Side-chain swaps in a nanobody modelled against a DUF6504 domain-containing protein

The target was a DUF6504 domain-containing protein from unclassified Bacillota, possibly a single domain of it, with the sequence: MSKRIGAHVRVIEAQSGAPAQFYWSNRWNRVAGIVDSWRESGEWWDGEEEKSYYLVSLASGGCYELCREAPGQWVLSRVLD

The starting binder was a nanobody (VHH) of 126 residues: QVQLVESGGGLVQPGGSLRLSCAASGSNFRLAIMGWYRQAPGKQRELVAHINARGKTDYADSVKGRFTISRDNAKNTVYLQMNSLKPEDTAVYYCNEAELEWDSSSNDYELVPKSWGQGTQVTVSS

Modelled complex:
């Protein structure tokens, strides 16, 4: 089951720019692995920039979809069980 | 536990074609990075192709334009279509499931093979 969230979250990035940790549920969550990543083109005529998506896994077993919408601006878009 | 079973190998002449299949069980196949590796006698195992959960592919330079990796999530199966085969393609071909895992030494993620099949022999000779 997945649940849409849409909340802004703080993220510490890896060397490559992928999320290494994110702040959620009053704690920092360390990413154990990247399940998938992709980019979506924004609407250039509307001023939107390309967004980077990461589906990440935690050691605790949960999966989370994180999106970098702009430098330093991250959203937790979805939680998958 | 994950089991990967390859099939479709055999003897073929130069310029010929083969299609390898890899059936997965016990795996979260829809989310896995699947791949094919090969190992020729006296050489180290080398990457041939990956395909991630979204269908994004990556190929070794030596096989680009000749080999195509694909996946069928309904059948939990990954395929390697090999065309224009050359004698240097002779090897044991291994199916693989991998993940991108955190590596503290590089402060980044690394592709880590998790599961391997038994291998299927491909021999290209006249």
């Amino acid at each position: 089951m997945s649940k849409r969230i849409g909340a802004h979250v703080r993220v510490i990035e890896a060397q490559s720019g992928a999320p290494a940790q994110f702040y959620w549920s009053n704690r920092w969550n360390r990413v154990a692995g990247i399940v998938d990543s992709w980019r979506e083109s924004g609407e250039w005529w509307d001023g939107e920039e390309e967004k980077s998506y990461y589906l990440v896994s935690l050691a605790s077993g949960g999966c989370y979809e994180l999106c970098r919408e702009a430098p330093g601006q991250w959203v937790l878009s979805r939680v998958l069980d | 536990q994950v089991q990967l079973v390859e099939s479709g190998g055999g003897l073929v002449q130069p310029g010929g074609s083969l299609r390898l299949s890899c059936a997965a069980s016990g795996s979260n196949f829809r989310l896995a990075i699947m791949g094919w590796y090969r190992q020729a006698p006296g050489k180290q195992r080398e990457l041939v192709a990956h395909i991630n959960a979204r269908g994004k592919t990556d190929y070794a330079d030596s096989v680009k334009g000749r080999f195509t990796i694909s996946r069928d999530n309904a059948k939990n199966t990954v395929y390697l279509q090999m065309n224009s085969l050359k004698p240097e393609d002779t090897a044991v071909y291994y199916c693989n499931e991998a993940e991108l895992e955190w590596d503290s030494s590089s402060n980044d993620y690394e592709l880590v093979p998790k599961s391997w099949g038994q291998g299927t022999q491909v021999t290209v000779s006249s």

The site considered here included the target strand running from A32 to W38, further strand residues at E13, A14, A20, L55, C63 and E65, and loop residues Q15, S16, A18, P19, V31 and D81. It thus offered a mixture of nonpolar, polar and acidic side chains. Both chains are numbered sequentially, without an antibody numbering scheme.

Binding was never measured, and every structure and effect described here came from computational prediction. Each mutant was built on, and compared with, the best design so far, called the incumbent. The first incumbent was the starting nanobody, which could not be placed on the target with confidence.

1. The swap D108R, in the binder's CDR3, made the modelled interaction weaker. It reversed a charge, replacing a short acid with a long basic side chain. Neither version had a dependable position on the target, so no contact could explain the result, and D108 was retained.

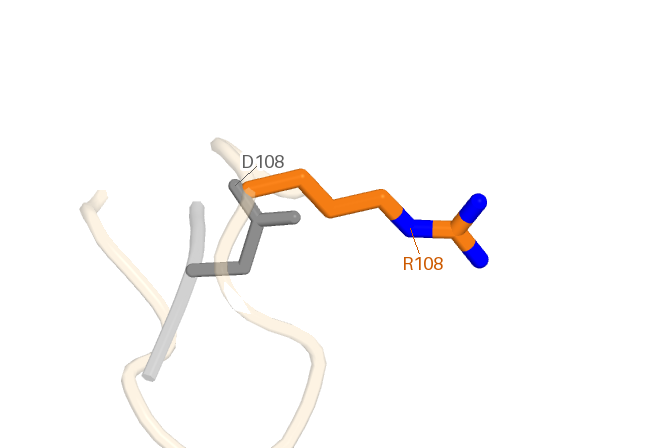
The D108R swap, with the old binder laid onto the new pose and no target residue near enough to draw; close-ups show old side chains in gray, new ones in orange and target residues in blue. Here and below, any dashes link polar atoms that lie close in one sampled model; the text counts only contacts that most of the models share.

2. With Y109L, also in CDR3, the predicted interaction weakened. Leucine removed both the aromatic ring and the hydroxyl of tyrosine, leaving a smaller, branched hydrocarbon. The docking was uncertain before and after, which left the cause open. The swap was discarded.

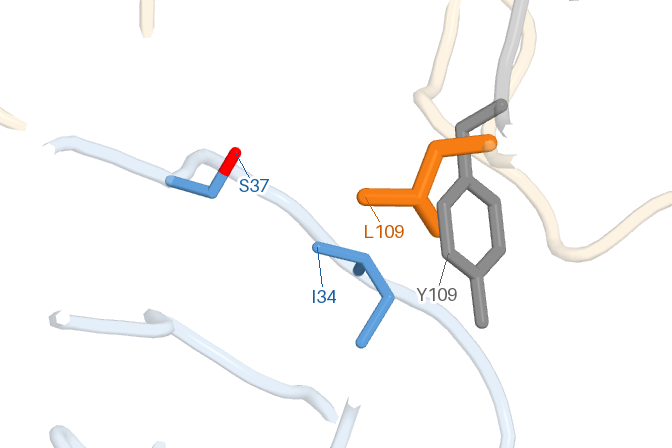
Y109L beside target I34 and S37, with the old binder laid onto the new pose.

3. Combining L100M and D108Q in CDR3 gave a weaker modelled interaction. Methionine offered a more flexible nonpolar chain than leucine, while glutamine replaced a negative charge with a neutral amide. Without a reliable complex, the loss could be traced to neither swap, and both were dropped.

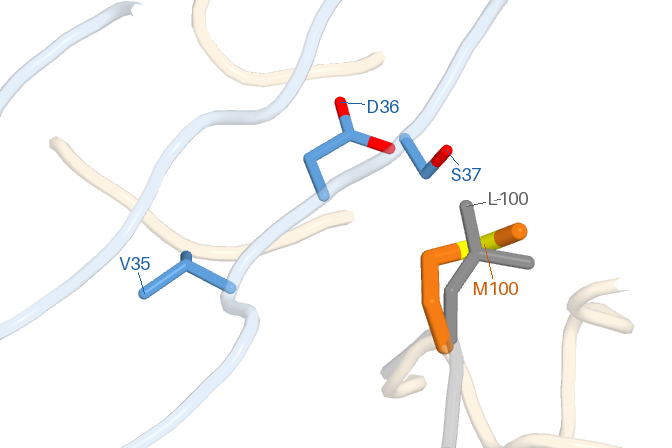
L100M with target V35, D36 and S37, the old binder being laid onto the new pose.

4. The pair A53S in CDR2 and L100W in CDR3 left the modelled interaction about as strong as before. One swap added a small hydroxyl and the other a large indole ring, but the nanobody still found no settled position. Whether each was harmless or the two cancelled out could not be told. The incumbent remained.

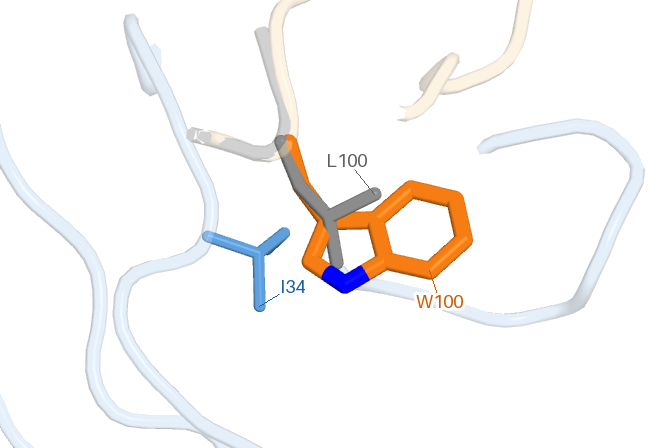
L100W shown with target I34.

5. R54Y, in CDR2, weakened the predicted interaction. The swap gave up a flexible, positively charged side chain for a neutral aromatic one. Losing a positive charge might have been unhelpful against a surface bearing acidic residues, but the placement was too uncertain to support a specific explanation. R54 stayed.

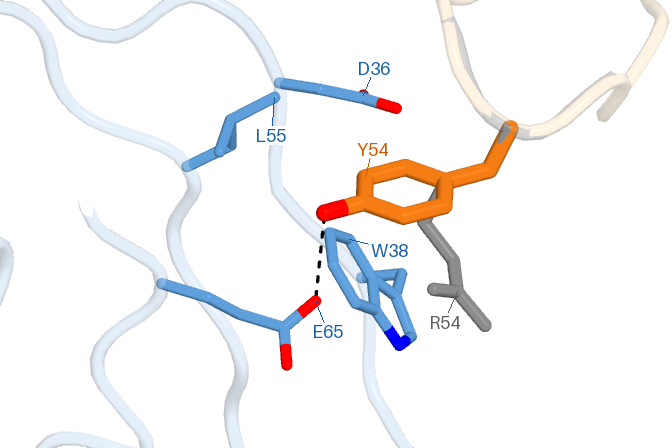
R54Y among target D36, W38, L55 and E65, with the old binder laid onto the new pose.

6. When D108L and Y109L were introduced together, the modelled interaction became weaker. These neighbouring CDR3 residues were now both aliphatic, and the complex remained poorly defined. Y109L had already been unfavorable alone, so the separate effect of D108L was unknown. Neither was kept.

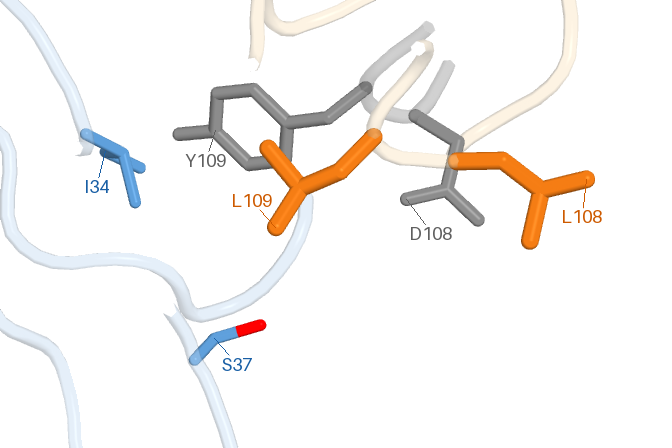
Y109L and D108L with target I34 and S37, the old binder being laid onto the new pose.

7. The CDR2 swap N52S made no appreciable difference to the modelled interaction. It shortened the side chain while preserving its capacity for hydrogen bonding. Since neither version docked convincingly, the result said little about what this position needed, and the starting design continued as incumbent.

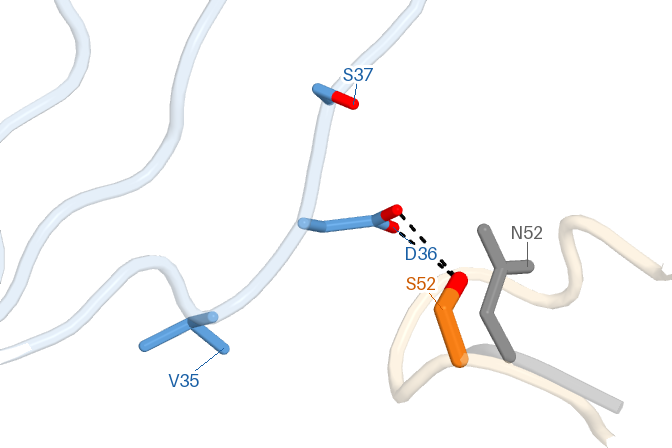
N52S shown with target V35, D36 and S37.

8. Pairing L31Y in CDR1 with R54Y in CDR2 produced a weaker predicted interaction. The added aromatic rings brought no reliable binding arrangement, so there were no trustworthy contacts to compare. R54Y had already done poorly alone, and L31Y did not rescue it. Both swaps were set aside.

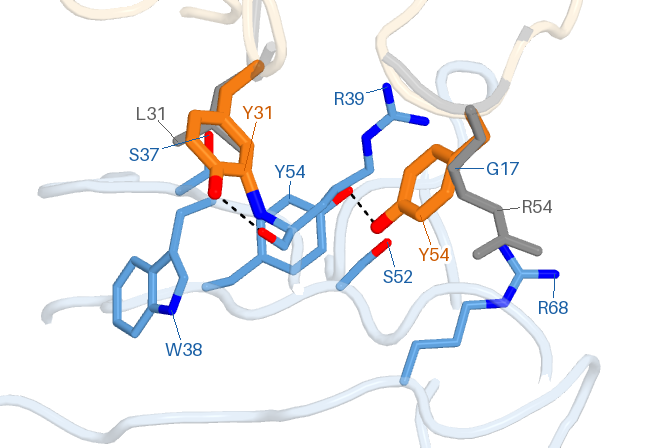
R54Y and L31Y with target residues including W38, R39, Y54 and R68, the old binder being laid onto the new pose.

9. With Y109F in CDR3, the modelled interaction grew stronger. Where the tyrosine version had lacked a dependable placement, the mutant docked with F109 against target A14, A18, P19, A20, V31, G33 and I34. This patch was nonpolar, and the only chemical change was the removal of a hydroxyl, a group that is costly to bury without a hydrogen-bonding partner. Since leucine had also lacked the hydroxyl but had done worse than tyrosine, the likely requirement was a broad, flat ring with no polar tip. This mutant became the incumbent.

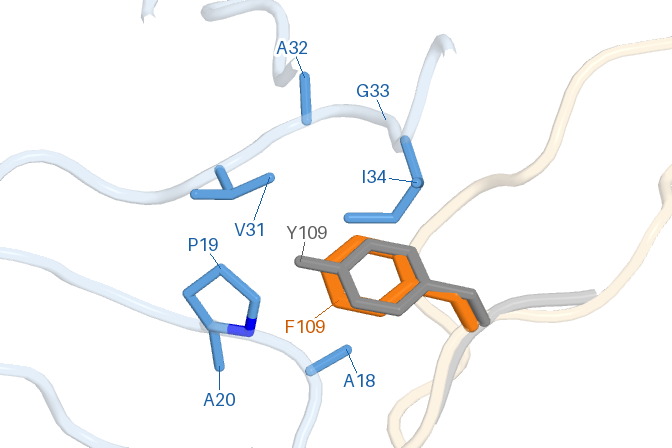
Y109F with target A18, P19, A20, V31, A32, G33 and I34.

10. Together, N52G and K56S in CDR2 strengthened the modelled interaction. Binder N52 had hydrogen-bonded to target D36, whereas glycine only grazed V35 and D36. Binder S56 preserved the hydrogen bond that lysine had made to the backbone of target S37, and it also engaged D36 through both its backbone and its side chain. Nearby, binder A53 gained a backbone-to-backbone hydrogen bond with target V35 and packed against it. Binder R54 lost its salt bridge to D36 but bonded to that residue through its backbone instead.

The smaller side chains plausibly let CDR2 settle closer to the strand and surround the aspartate with hydrogen-bond donors. Neither swap was tested alone, so the credit belonged to the pair, which was carried forward.

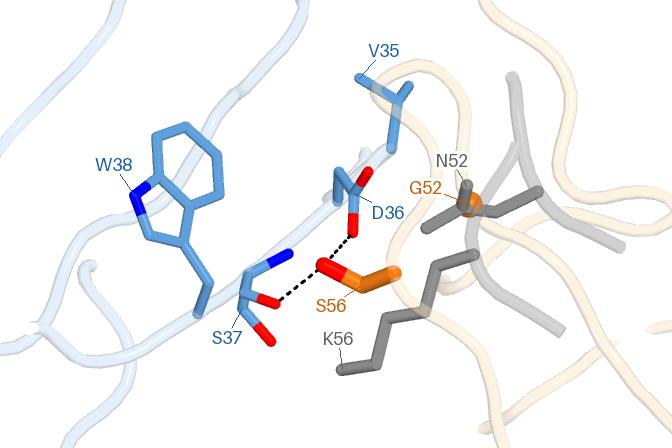
K56S and N52G with target V35, D36, S37 and W38.

11. The CDR3 swaps L100Y and W102Y yielded a stronger predicted interaction. Binder Y100 did what leucine had done, packing against target I34 and sharing a backbone hydrogen bond with it. At position 102, tryptophan had rested on target A14 and A20, while the smaller tyrosine rested on A20 alone. The contacts therefore did not explain the gain. A better fit of one or both rings was possible, but their contributions could not be separated. Both entered the incumbent.

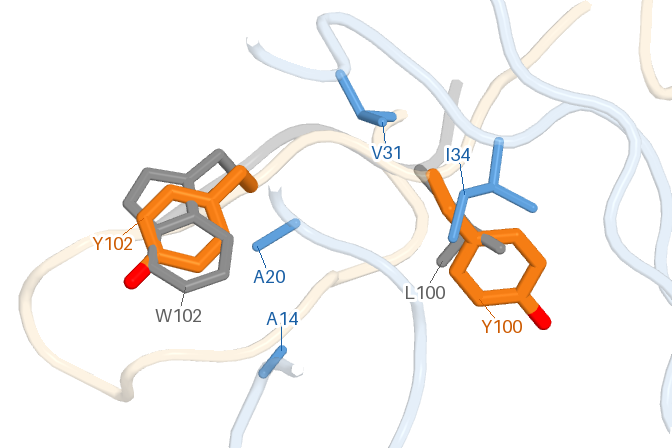
L100Y and W102Y with target A14, A20, V31 and I34.

12. After E99V, in CDR3, the modelled interaction was stronger. The glutamate had only brushed target A32, G33, I34, V35 and S57, whereas valine packed against G33. Glycine leaves a strand's surface exposed, and a compact hydrocarbon could cover it without bringing an unpaired charge into the interface. Valine's preference for extended backbones may also have helped, since the adjacent binder residue, Y100, was hydrogen-bonded to the target strand. The swap was adopted.

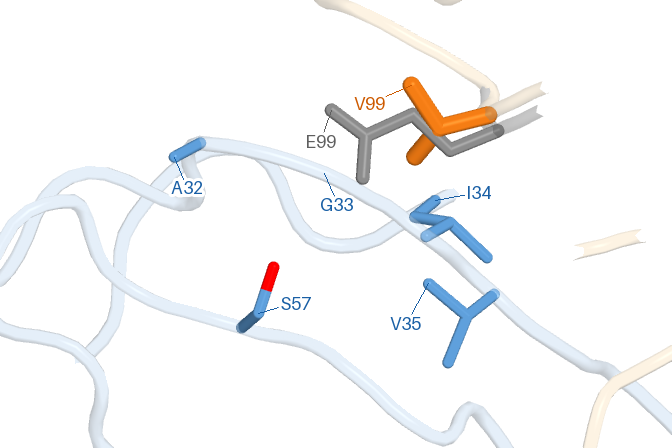
E99V with target A32, G33, I34, V35 and S57.

13. Y100I and N107S, both in CDR3, left the modelled interaction weaker. Binder I100 kept the packing and backbone hydrogen bond with target I34, and S107 kept the backbone hydrogen bond that asparagine had made with target Q15. The differences lay elsewhere: binder Y102 gained contact with target A14, but V99 came away from G33, and binder R30 lost its hydrogen bond to the backbone of target D81. This suggested a small shift in how the nanobody sat, for which either swap could have been responsible. The incumbent was unchanged.

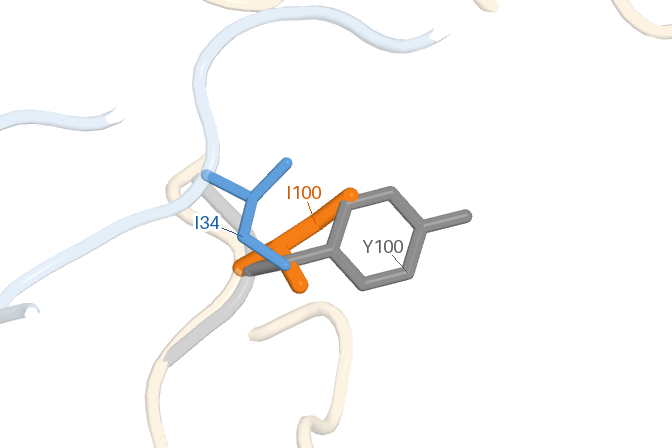
Y100I shown with target I34.

14. With G52H in CDR2 and F109I in CDR3, the modelled interaction became far weaker. Binder G52 had lain just beside target V35 and D36, and F109 had covered A14, A18, P19, A20, V31 and I34. The mutant could no longer be positioned reliably. Histidine may have crowded the close approach of CDR2, and isoleucine may have been unable to replace the flat ring, in keeping with the earlier result for leucine. The damage could not be apportioned between them, and both were rejected.

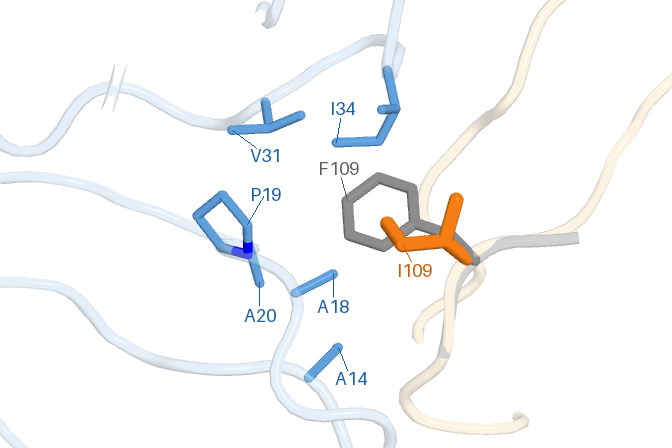
F109I with target A14, A18, P19, A20, V31 and I34.

15. A weaker predicted interaction followed from I33L in CDR1 combined with Y100H in CDR3. Binder I33 had packed against target V35, but leucine, an isomer that branches farther from the backbone, made no consistent contact with the target. H100 retained the backbone hydrogen bond and packing with target I34, and binder N107 gained contact with target A14. The lost packing on V35 was the most visible explanation, although the smaller, more polar ring at position 100 could also have contributed. Neither swap was carried forward.

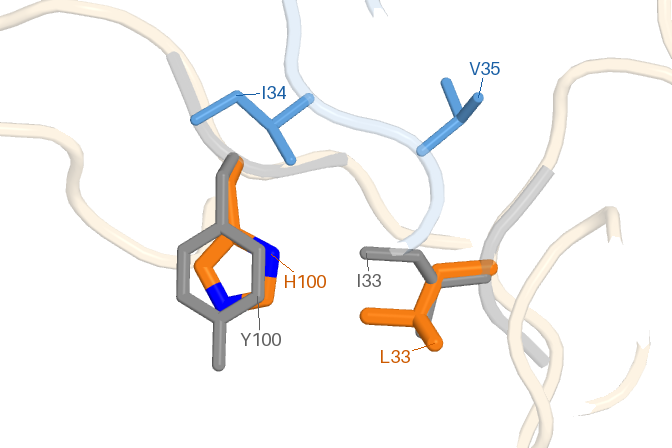
Y100H and I33L with target I34 and V35.

16. I33W in CDR1 together with R54K in CDR2 made the modelled interaction much weaker. Binder W33 touched more of the target than isoleucine had, packing on V35 and D36 and hydrogen-bonding to the backbone of I34 and V35. Binder L31 also gained contact with V35. K54 kept arginine's backbone hydrogen bond to D36 and its packing on target D36, W38 and L55, but lost the salt bridge to E65. The contacts of binder R30 with D81 and of V99 with target G33 disappeared as well.

The bulky indole may have displaced its neighbours, and lysine may have lacked the reach of arginine's guanidinium group, but the two effects were not isolated. The added contacts evidently did not compensate, and the incumbent stood.

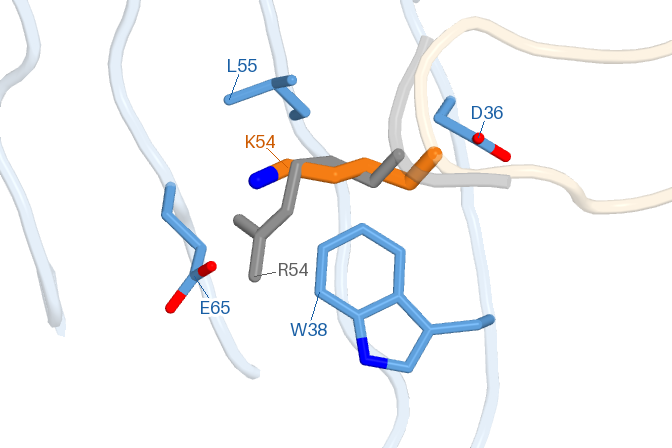
R54K with target D36, W38, L55 and E65.

The best design overall was mutant 12, carrying N52G, K56S, E99V, L100Y, W102Y and Y109F. Its modelled interaction was far stronger than that of the starting nanobody, and its interface was predicted with confidence. Its sequence was: QVQLVESGGGLVQPGGSLRLSCAASGSNFRLAIMGWYRQAPGKQRELVAHIGARGSTDYADSVKGRFTISRDNAKNTVYLQMNSLKPEDTAVYYCNEAVYEYDSSSNDFELVPKSWGQGTQVTVSS

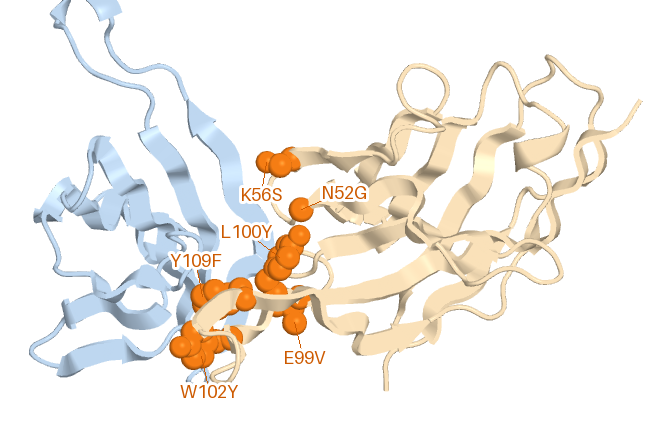
The whole final complex, with the target in pale blue, the binder in pale orange and side chains that differ from the start as orange spheres.

The predictions favored a binder that covered the target's nonpolar patch while hydrogen-bonding along the neighbouring strand. The clearest preferences, each supported by a single swap, were phenylalanine at binder position 109, against the patch around target P19, V31 and I34, and valine at 99, over target G33. The binder's backbone at A53 and Y100 paired with target V35 and I34, respectively. Tyrosines at 100 and 102, favored as a pair, lay on I34 and A20.

In CDR2, the predictions favored small residues, with G52 and S56 accompanying a loop whose backbone from 53 to 56 bonded to target D36. Binder R54 supplied a long basic side chain that lay on target W38 and L55 and reached E65. In CDR1, I33 packed on target V35, L31 met C63 and R30 bonded to the backbone of D81. At the far side of the site, the backbone of binder N107 held target Q15, while D108 hydrogen-bonded to S16.

The predictions disfavored a hydroxyl-bearing ring or leucine at 109, tyrosine at 54 and arginine at 108, all judged without a reliable complex, and a negative charge at 99. Evidence from paired swaps also argued, less directly, against histidine at 52, isoleucine at 109, lysine at 54, isoleucine or histidine at 100, and leucine or tryptophan at 33. Overall, they favored side chains that fitted without disturbing nearby contacts over those that merely touched more of the target.